Side-chain swaps in a nanobody against an EF-Tu-like domain

The target, from a translation elongation factor EF-Tu-like domain-containing protein: MESWEEEIGQVDHFYSHAHIAGIWLKNGKLKLGDRVHIKGHTTDFEETVTSMQVEHMDVREAKPGMHVGIPVHDKVREHDRVFIIHQ

The starting nanobody: EVQLVESGGGLVQAGGSLRLSCAASGFIFGNSWGYWYRQAPGKQRVVVASILGFGVTTYSNSVKGRFTISRDNAKNTVYLQMNSLKPEDTAVYYCARVQVGSFGADEHWGQGTQVTVSS

The target site combines strand residues such as Tyr15, Ile20 and Pro71 with loop residues including Ala18, Leu32 and much of the largely polar stretch from Thr50 to Arg60. The nanobody meets it with all three CDR loops and part of its framework. Numbering is sequential along each chain and follows no antibody scheme.

Every structure and outcome here is computed, and none is measured. Each mutant is made from and compared with the best design so far, called the reference.

1. The nanobody receives serine in place of both Trp33 and Gln99. In CDR1, Trp33 lies against target Ile20, Ser51, Met52, Gln53 and Pro71 and hydrogen-bonds to Asp58; in CDR3, Gln99 bonds to the backbone of target His56. The pair is predicted to boost binding, and this mutant becomes the reference. Ser33 keeps a bond to Asp58, and Ser99 bonds to the His56 side chain. Binder Tyr35 gains bonds to target Ser51 and Gln53, as does binder Gln44 to target His19. Removing the bulky indole may let Tyr35 reach these partners.

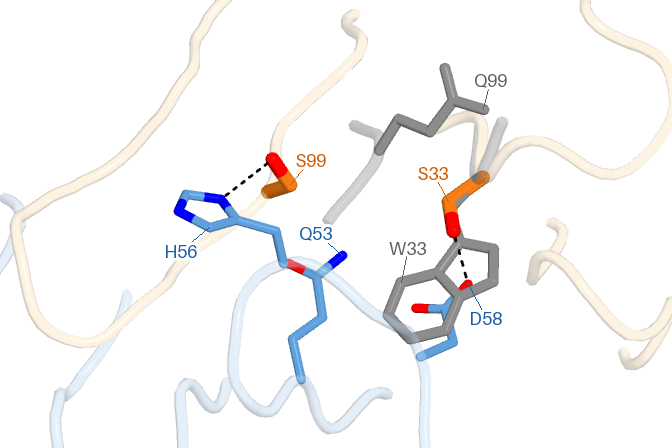
Serine in place of Trp33 and Gln99, with the old binder laid onto the new pose: old side chains gray, new ones orange, and target Gln53, His56 and Asp58 blue. Here and below, any dashes link polar atoms that lie close in one sampled model; only those that persist from model to model count as bonds in the text.

2. Next come histidine in place of Val98, which touches target Ala18 and bonds through its backbone to Gln53, and aspartate in place of Ser99, the partner of target His56. The predicted loss is large. The nanobody cannot be placed reliably, so no contacts are available to explain it.

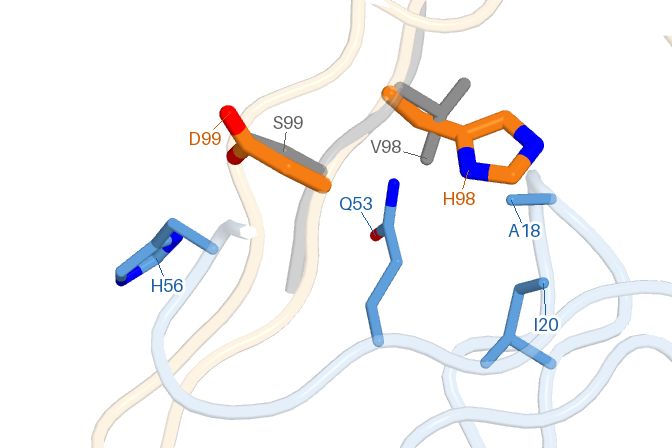
Histidine in place of Val98 and aspartate in place of Ser99, with target Ala18, Ile20, Gln53 and His56.

3. This mutant has glutamate in place of Phe54 and glutamine back in place of Ser99, beside target His56. Phe54, in CDR2, rests on target Leu32, Asp58, Val59 and Arg60. A much weaker binder is expected. Gln99 still bonds to His56, but Glu54 reaches only Arg60, forming a salt bridge. An exposed charge pair probably cannot repay the lost aromatic packing.

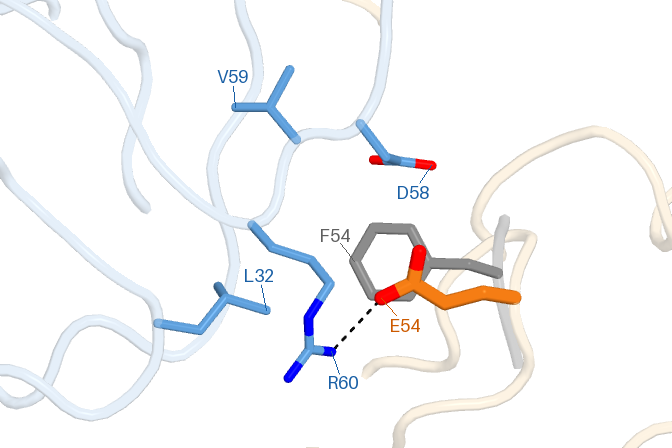
Glutamate in place of Phe54, with target Leu32, Asp58, Val59 and Arg60.

4. Arginine goes in place of Gly53, whose backbone bonds to target Asp58, and histidine in place of Gly104, which grazes target Tyr15 and His56. Together they are predicted to diminish binding. Arg53 keeps the bond and adds packing on target Met57 and Asp58, while His104 stays peripheral. Binder Ser99 stops packing against His56, but with other contacts gained, the cause is unclear.

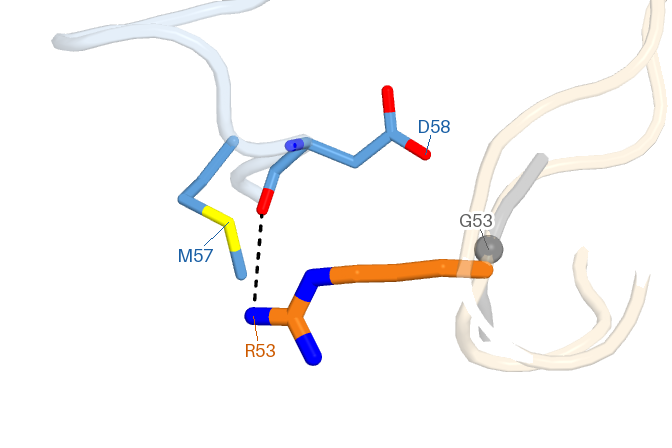
Arginine in place of Gly53, with target Met57 and Asp58.

5. CDR3 takes isoleucine in place of Val98, next to target Ala18, and tyrosine in place of Gly101, which only brushes target Tyr15, Glu55, His56 and His67. The result is a predicted loss. Ile98 adds target Ile20, and Tyr101 lies against Glu55 and His56 and bonds through its backbone to Tyr15. Binder Ser99 again loses its His56 packing, so the added bulk may unsettle the loop.

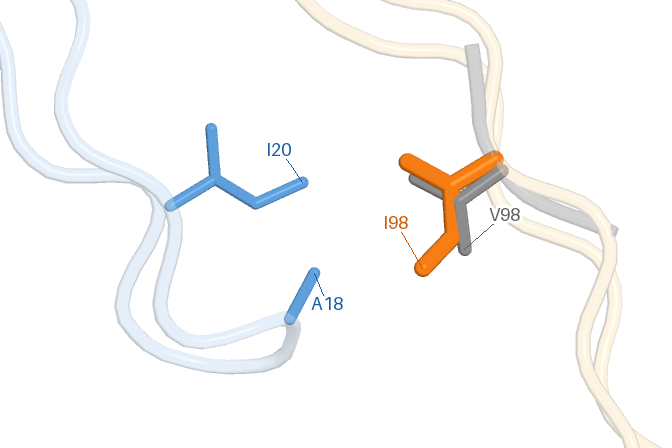
Isoleucine in place of Val98, with target Ala18 and Ile20.

6. The swaps are valine in place of Tyr35, which bonds to target Ser51 and Gln53, and alanine in place of Val100. Val100 sits against target Tyr15, Ile20 and Gly69, its backbone bonded to Gln53 and His56. This is predicted to diminish binding sharply. No dependable binding geometry emerges, perhaps because a polar anchor and a hydrophobic one are trimmed together.

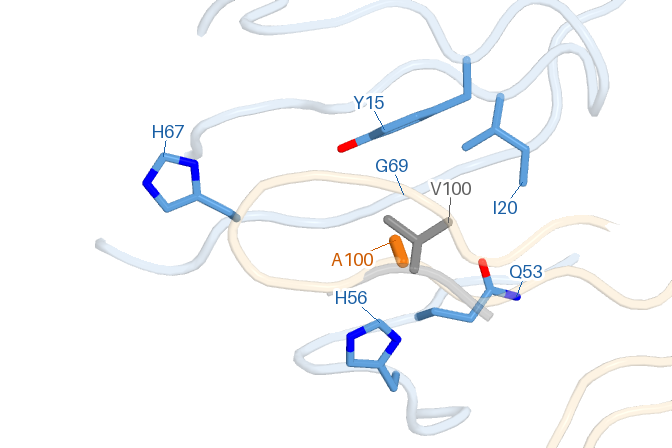
Alanine in place of Val100, with target Tyr15, Ile20 and Gly69.

7. Isoleucine stands in place of both Thr58, which touches target Thr50 and bonds to its backbone, and Val100, on target Tyr15, Ile20 and Gly69. A large predicted loss follows. Ile58 touches target Leu32 and Thr50 but has no hydroxyl for the bond, and Ile100 keeps its backbone bonds but loses Gly69. Either change could contribute.

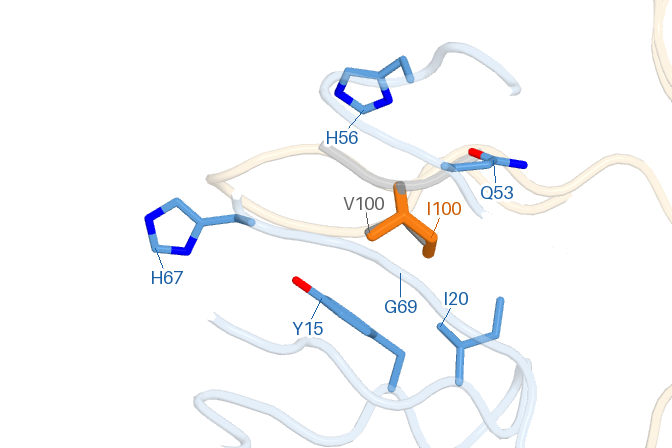
Isoleucine in place of Val100, with target Tyr15, Ile20 and Gly69.

8. Here tryptophan is in place of Val56, which skims target Leu32 and Arg60, and tyrosine in place of Ser99, bonded to target His56. The mutant is expected to be a weaker binder. Trp56 finds no lasting contact, and Tyr99 leans on His56 without the hydrogen bond, a plausible source of the cost.

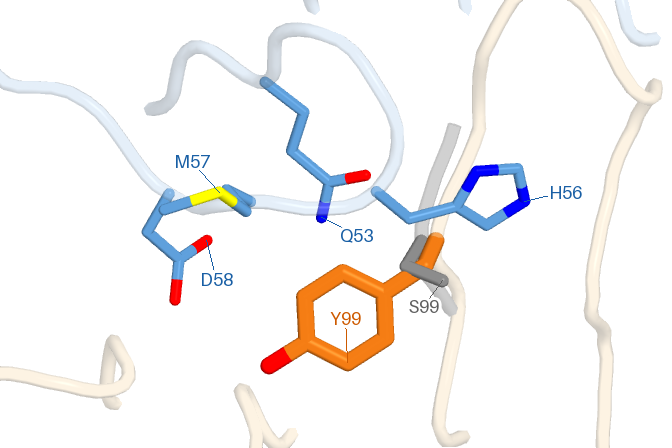
Tyrosine in place of Ser99, with target Gln53, His56, Met57 and Asp58.

9. This mutant carries arginine in place of Ser33, bonded to target Asp58, and isoleucine in place of Leu52, which nestles against target Leu32, Ser51 and Asp58. The predicted loss is severe. The model settles on no trustworthy arrangement; arginine may be too long for this spot despite the nearby negative charge.

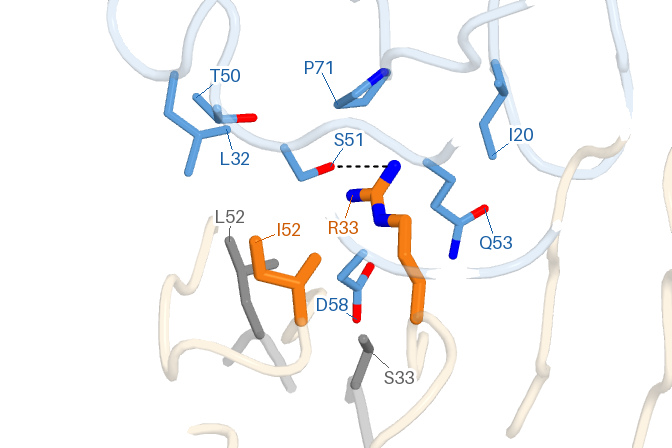
Arginine in place of Ser33 and isoleucine in place of Leu52, with target Leu32, Ser51 and Asp58.

10. Phenylalanine in place of Tyr59, which scarcely reaches target Thr50, accompanies isoleucine in place of Val100, on target Tyr15, Ile20 and Gly69. Predicted binding is essentially unchanged, and the reference stays. Both positions keep their contacts, including Gly69. Isoleucine thus seems tolerable at binder position 100, which points to the Thr58 swap as the likelier problem in mutant 7.

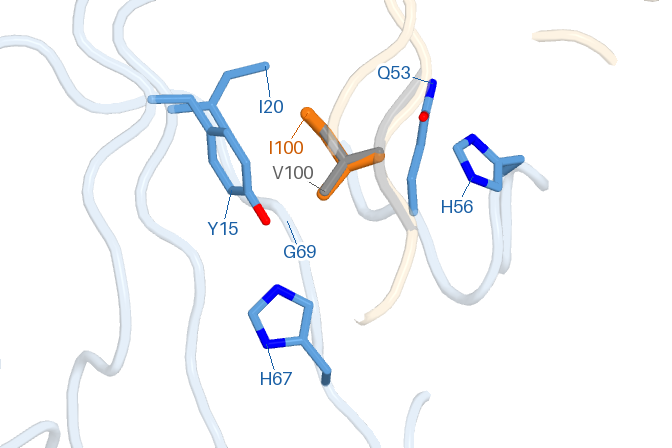
Isoleucine in place of Val100, with target Tyr15, Ile20, Gln53, His56 and Gly69.

11. CDR3 receives serine in place of Gly101, which makes only glancing contacts, and lysine in place of Ser102, which bonds to target Glu55. The outcome is a predicted gain, and both swaps enter the reference. Ser101 packs against target Glu55 and His56, bonds to His56 and makes a backbone bond to Tyr15. Lys102 trades the Glu55 bonds for contact with target His67. A small hydroxyl probably suits this polar edge, though neither swap is tested alone.

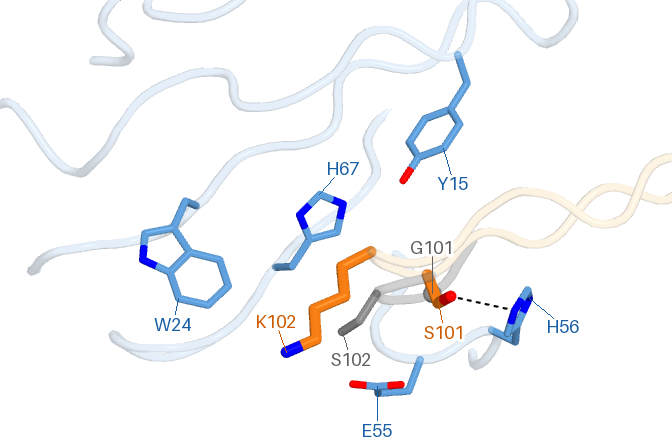
Serine in place of Gly101 and lysine in place of Ser102, with target Tyr15, Glu55, His56 and His67.

12. CDR2 takes valine in place of Leu52, on target Leu32, Ser51 and Asp58, and tyrosine in place of Gly53, whose backbone bonds to Asp58. These swaps are predicted to diminish binding greatly. Tyr53 keeps the bond, but Val52 touches only Asp58, and framework contacts with target His19 and Lys75 are lost. Valine may be too short to span the patch.

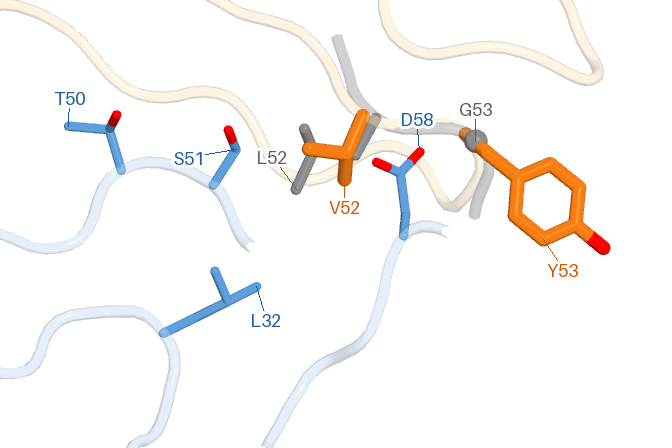
Valine in place of Leu52 and tyrosine in place of Gly53, with target Leu32, Thr50, Ser51 and Asp58.

13. Asparagine goes in place of Leu52, on that same patch, and arginine in place of Ser101, bonded to target Tyr15 and His56. A far weaker binder is expected. Asn52 hardly meets the target, and Arg101 lies against target Glu55 and His56 with neither bond. Lost nonpolar packing and lost hydrogen bonding probably both matter.

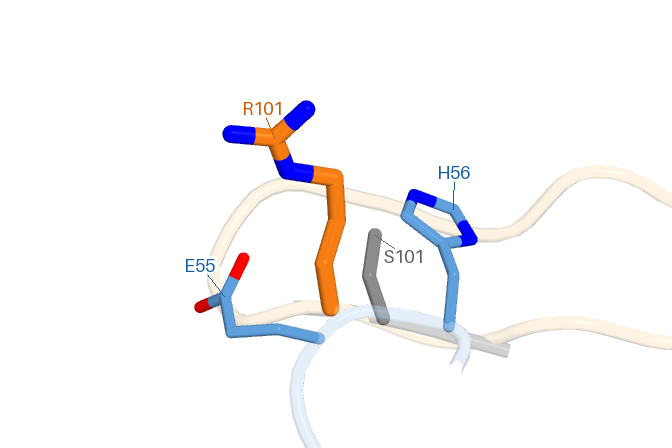
Arginine in place of Ser101, with target Glu55 and His56.

14. The next pair is tyrosine in place of Thr58, bonded to the backbone of target Thr50, and glutamine in place of Ser101, bonded to target His56. It brings a large predicted loss. Tyr58 covers target Leu32, Gly33 and Thr50, and Gln101 retains the packing and backbone bond of serine. Both side-chain hydrogen bonds vanish, suggesting that broader contact does not replace a well-placed hydroxyl.

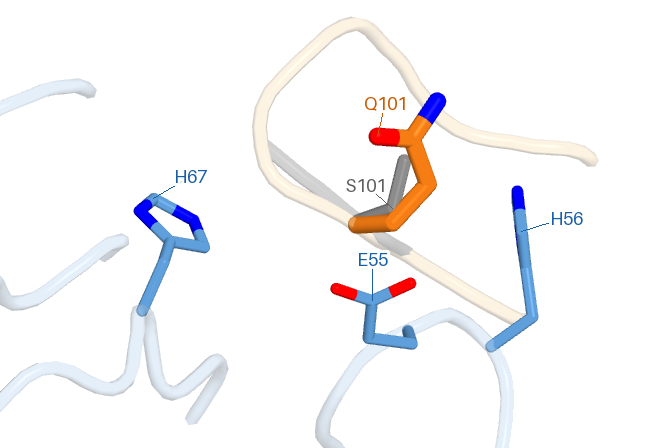
Glutamine in place of Ser101, with target Glu55, His56 and His67.

15. This mutant has glutamate in place of Ser33, the partner of target Asp58, and aspartate in place of Val56, at the fringe of target Arg60. It is expected to be a much weaker binder. Asp56 forms a salt bridge with Arg60, and Glu33 bonds to target Ser51 and Gln53, while binder Tyr35 loses its Gln53 bond. Glu33 also puts negative charge beside Asp58, making repulsion a likely cause.

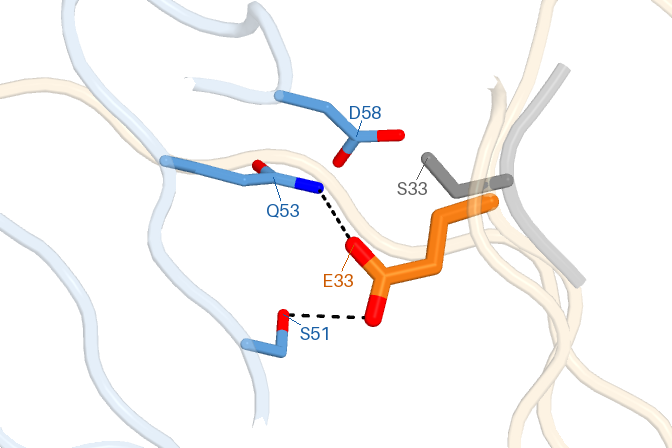
Glutamate in place of Ser33, with target Ser51, Gln53 and Asp58.

16. Tyrosine stands in place of Ser33 and threonine in place of Ser101, whose hydroxyls bond to target Asp58 and His56 respectively. The predicted loss is steep. The nanobody shifts: Tyr33 lies on target Ile20, Gln53 and Pro71 and bonds to Ser51, while Thr101 merely touches His56. Binder Tyr35 loses its bonds to Ser51 and Gln53. As with the original tryptophan, a ring at position 33 appears to keep Tyr35 from its partners.

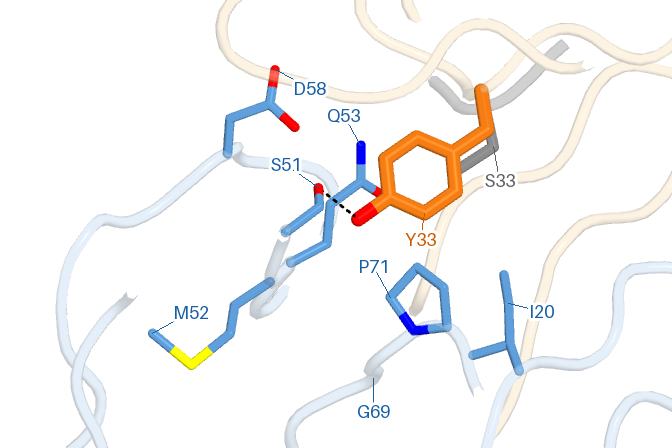
Tyrosine in place of Ser33, with the old binder laid onto the new pose beside target Ile20, Ser51, Gln53 and Pro71.

17. Glycine goes in place of Phe54, which covers target Leu32 and Asp58 through Arg60, and glutamine in place of Ser99, bonded to target His56. The combination is predicted to diminish binding heavily. Gly54 holds no stable contact, Gln99 touches His56 without bonding, and binder Leu52 and Gly53 lose their links to Leu32 and Asp58 respectively. The ring probably steadies CDR2, although both mutants that remove it also carry Gln99.

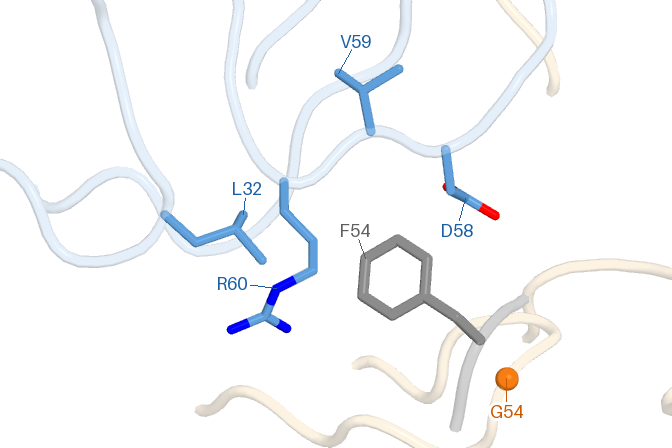
Glycine in place of Phe54, with target Leu32, Asp58, Val59 and Arg60.

18. CDR1 receives glycine in place of Ser33, bonded to target Asp58, and threonine in place of Tyr35, bonded to target Ser51 and Gln53. A large predicted loss results. Neither new residue stays in touch with the target, presumably because glycine lacks a hydroxyl and that of threonine cannot reach far enough.

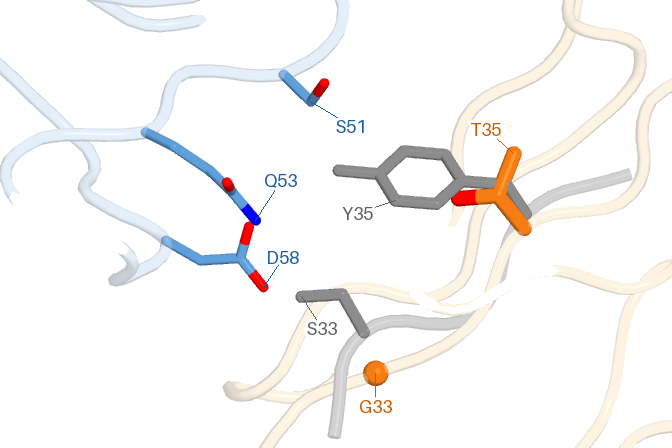
Glycine in place of Ser33 and threonine in place of Tyr35, with target Ser51, Gln53 and Asp58.

The best design is mutant 11, with serine in place of Trp33, Gln99 and Gly101, and lysine in place of Ser102. It is expected to be a much stronger binder than the starting nanobody, though confidence in its modelled interface is moderate.

Its sequence: EVQLVESGGGLVQAGGSLRLSCAASGFIFGNSSGYWYRQAPGKQRVVVASILGFGVTTYSNSVKGRFTISRDNAKNTVYLQMNSLKPEDTAVYYCARVSVSKFGADEHWGQGTQVTVSS

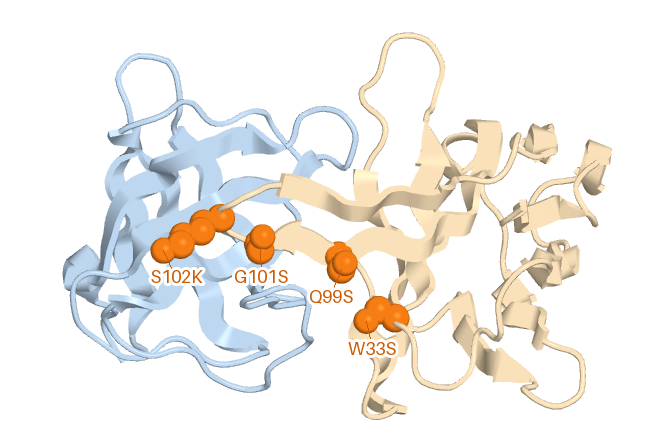
The final complex, with the target pale blue, the binder pale orange and side chains that differ from the start as orange spheres.

Because the swaps come in pairs, what this target wants at any one position is an inference. The predictions favor small hydroxyl side chains facing its polar loop: serine at binder position 33 for target Asp58, serines at 99 and 101 for target His56, and threonine at 58 for the backbone of target Thr50. Binder position 35 appears to need the reach of tyrosine to bond with target Ser51 and Gln53. Lysine at 102, against target His67, accompanies the favored Ser101.

For packing, the predictions favor binder Leu52 and Phe54 around target Leu32, and valine or isoleucine at binder position 100 against target Tyr15 and Ile20, with its backbone bonds intact. They disfavor bulk or charge at binder position 33, larger residues at 98, 99 and 101, and giving up these fitted contacts for peripheral salt bridges or extra surface.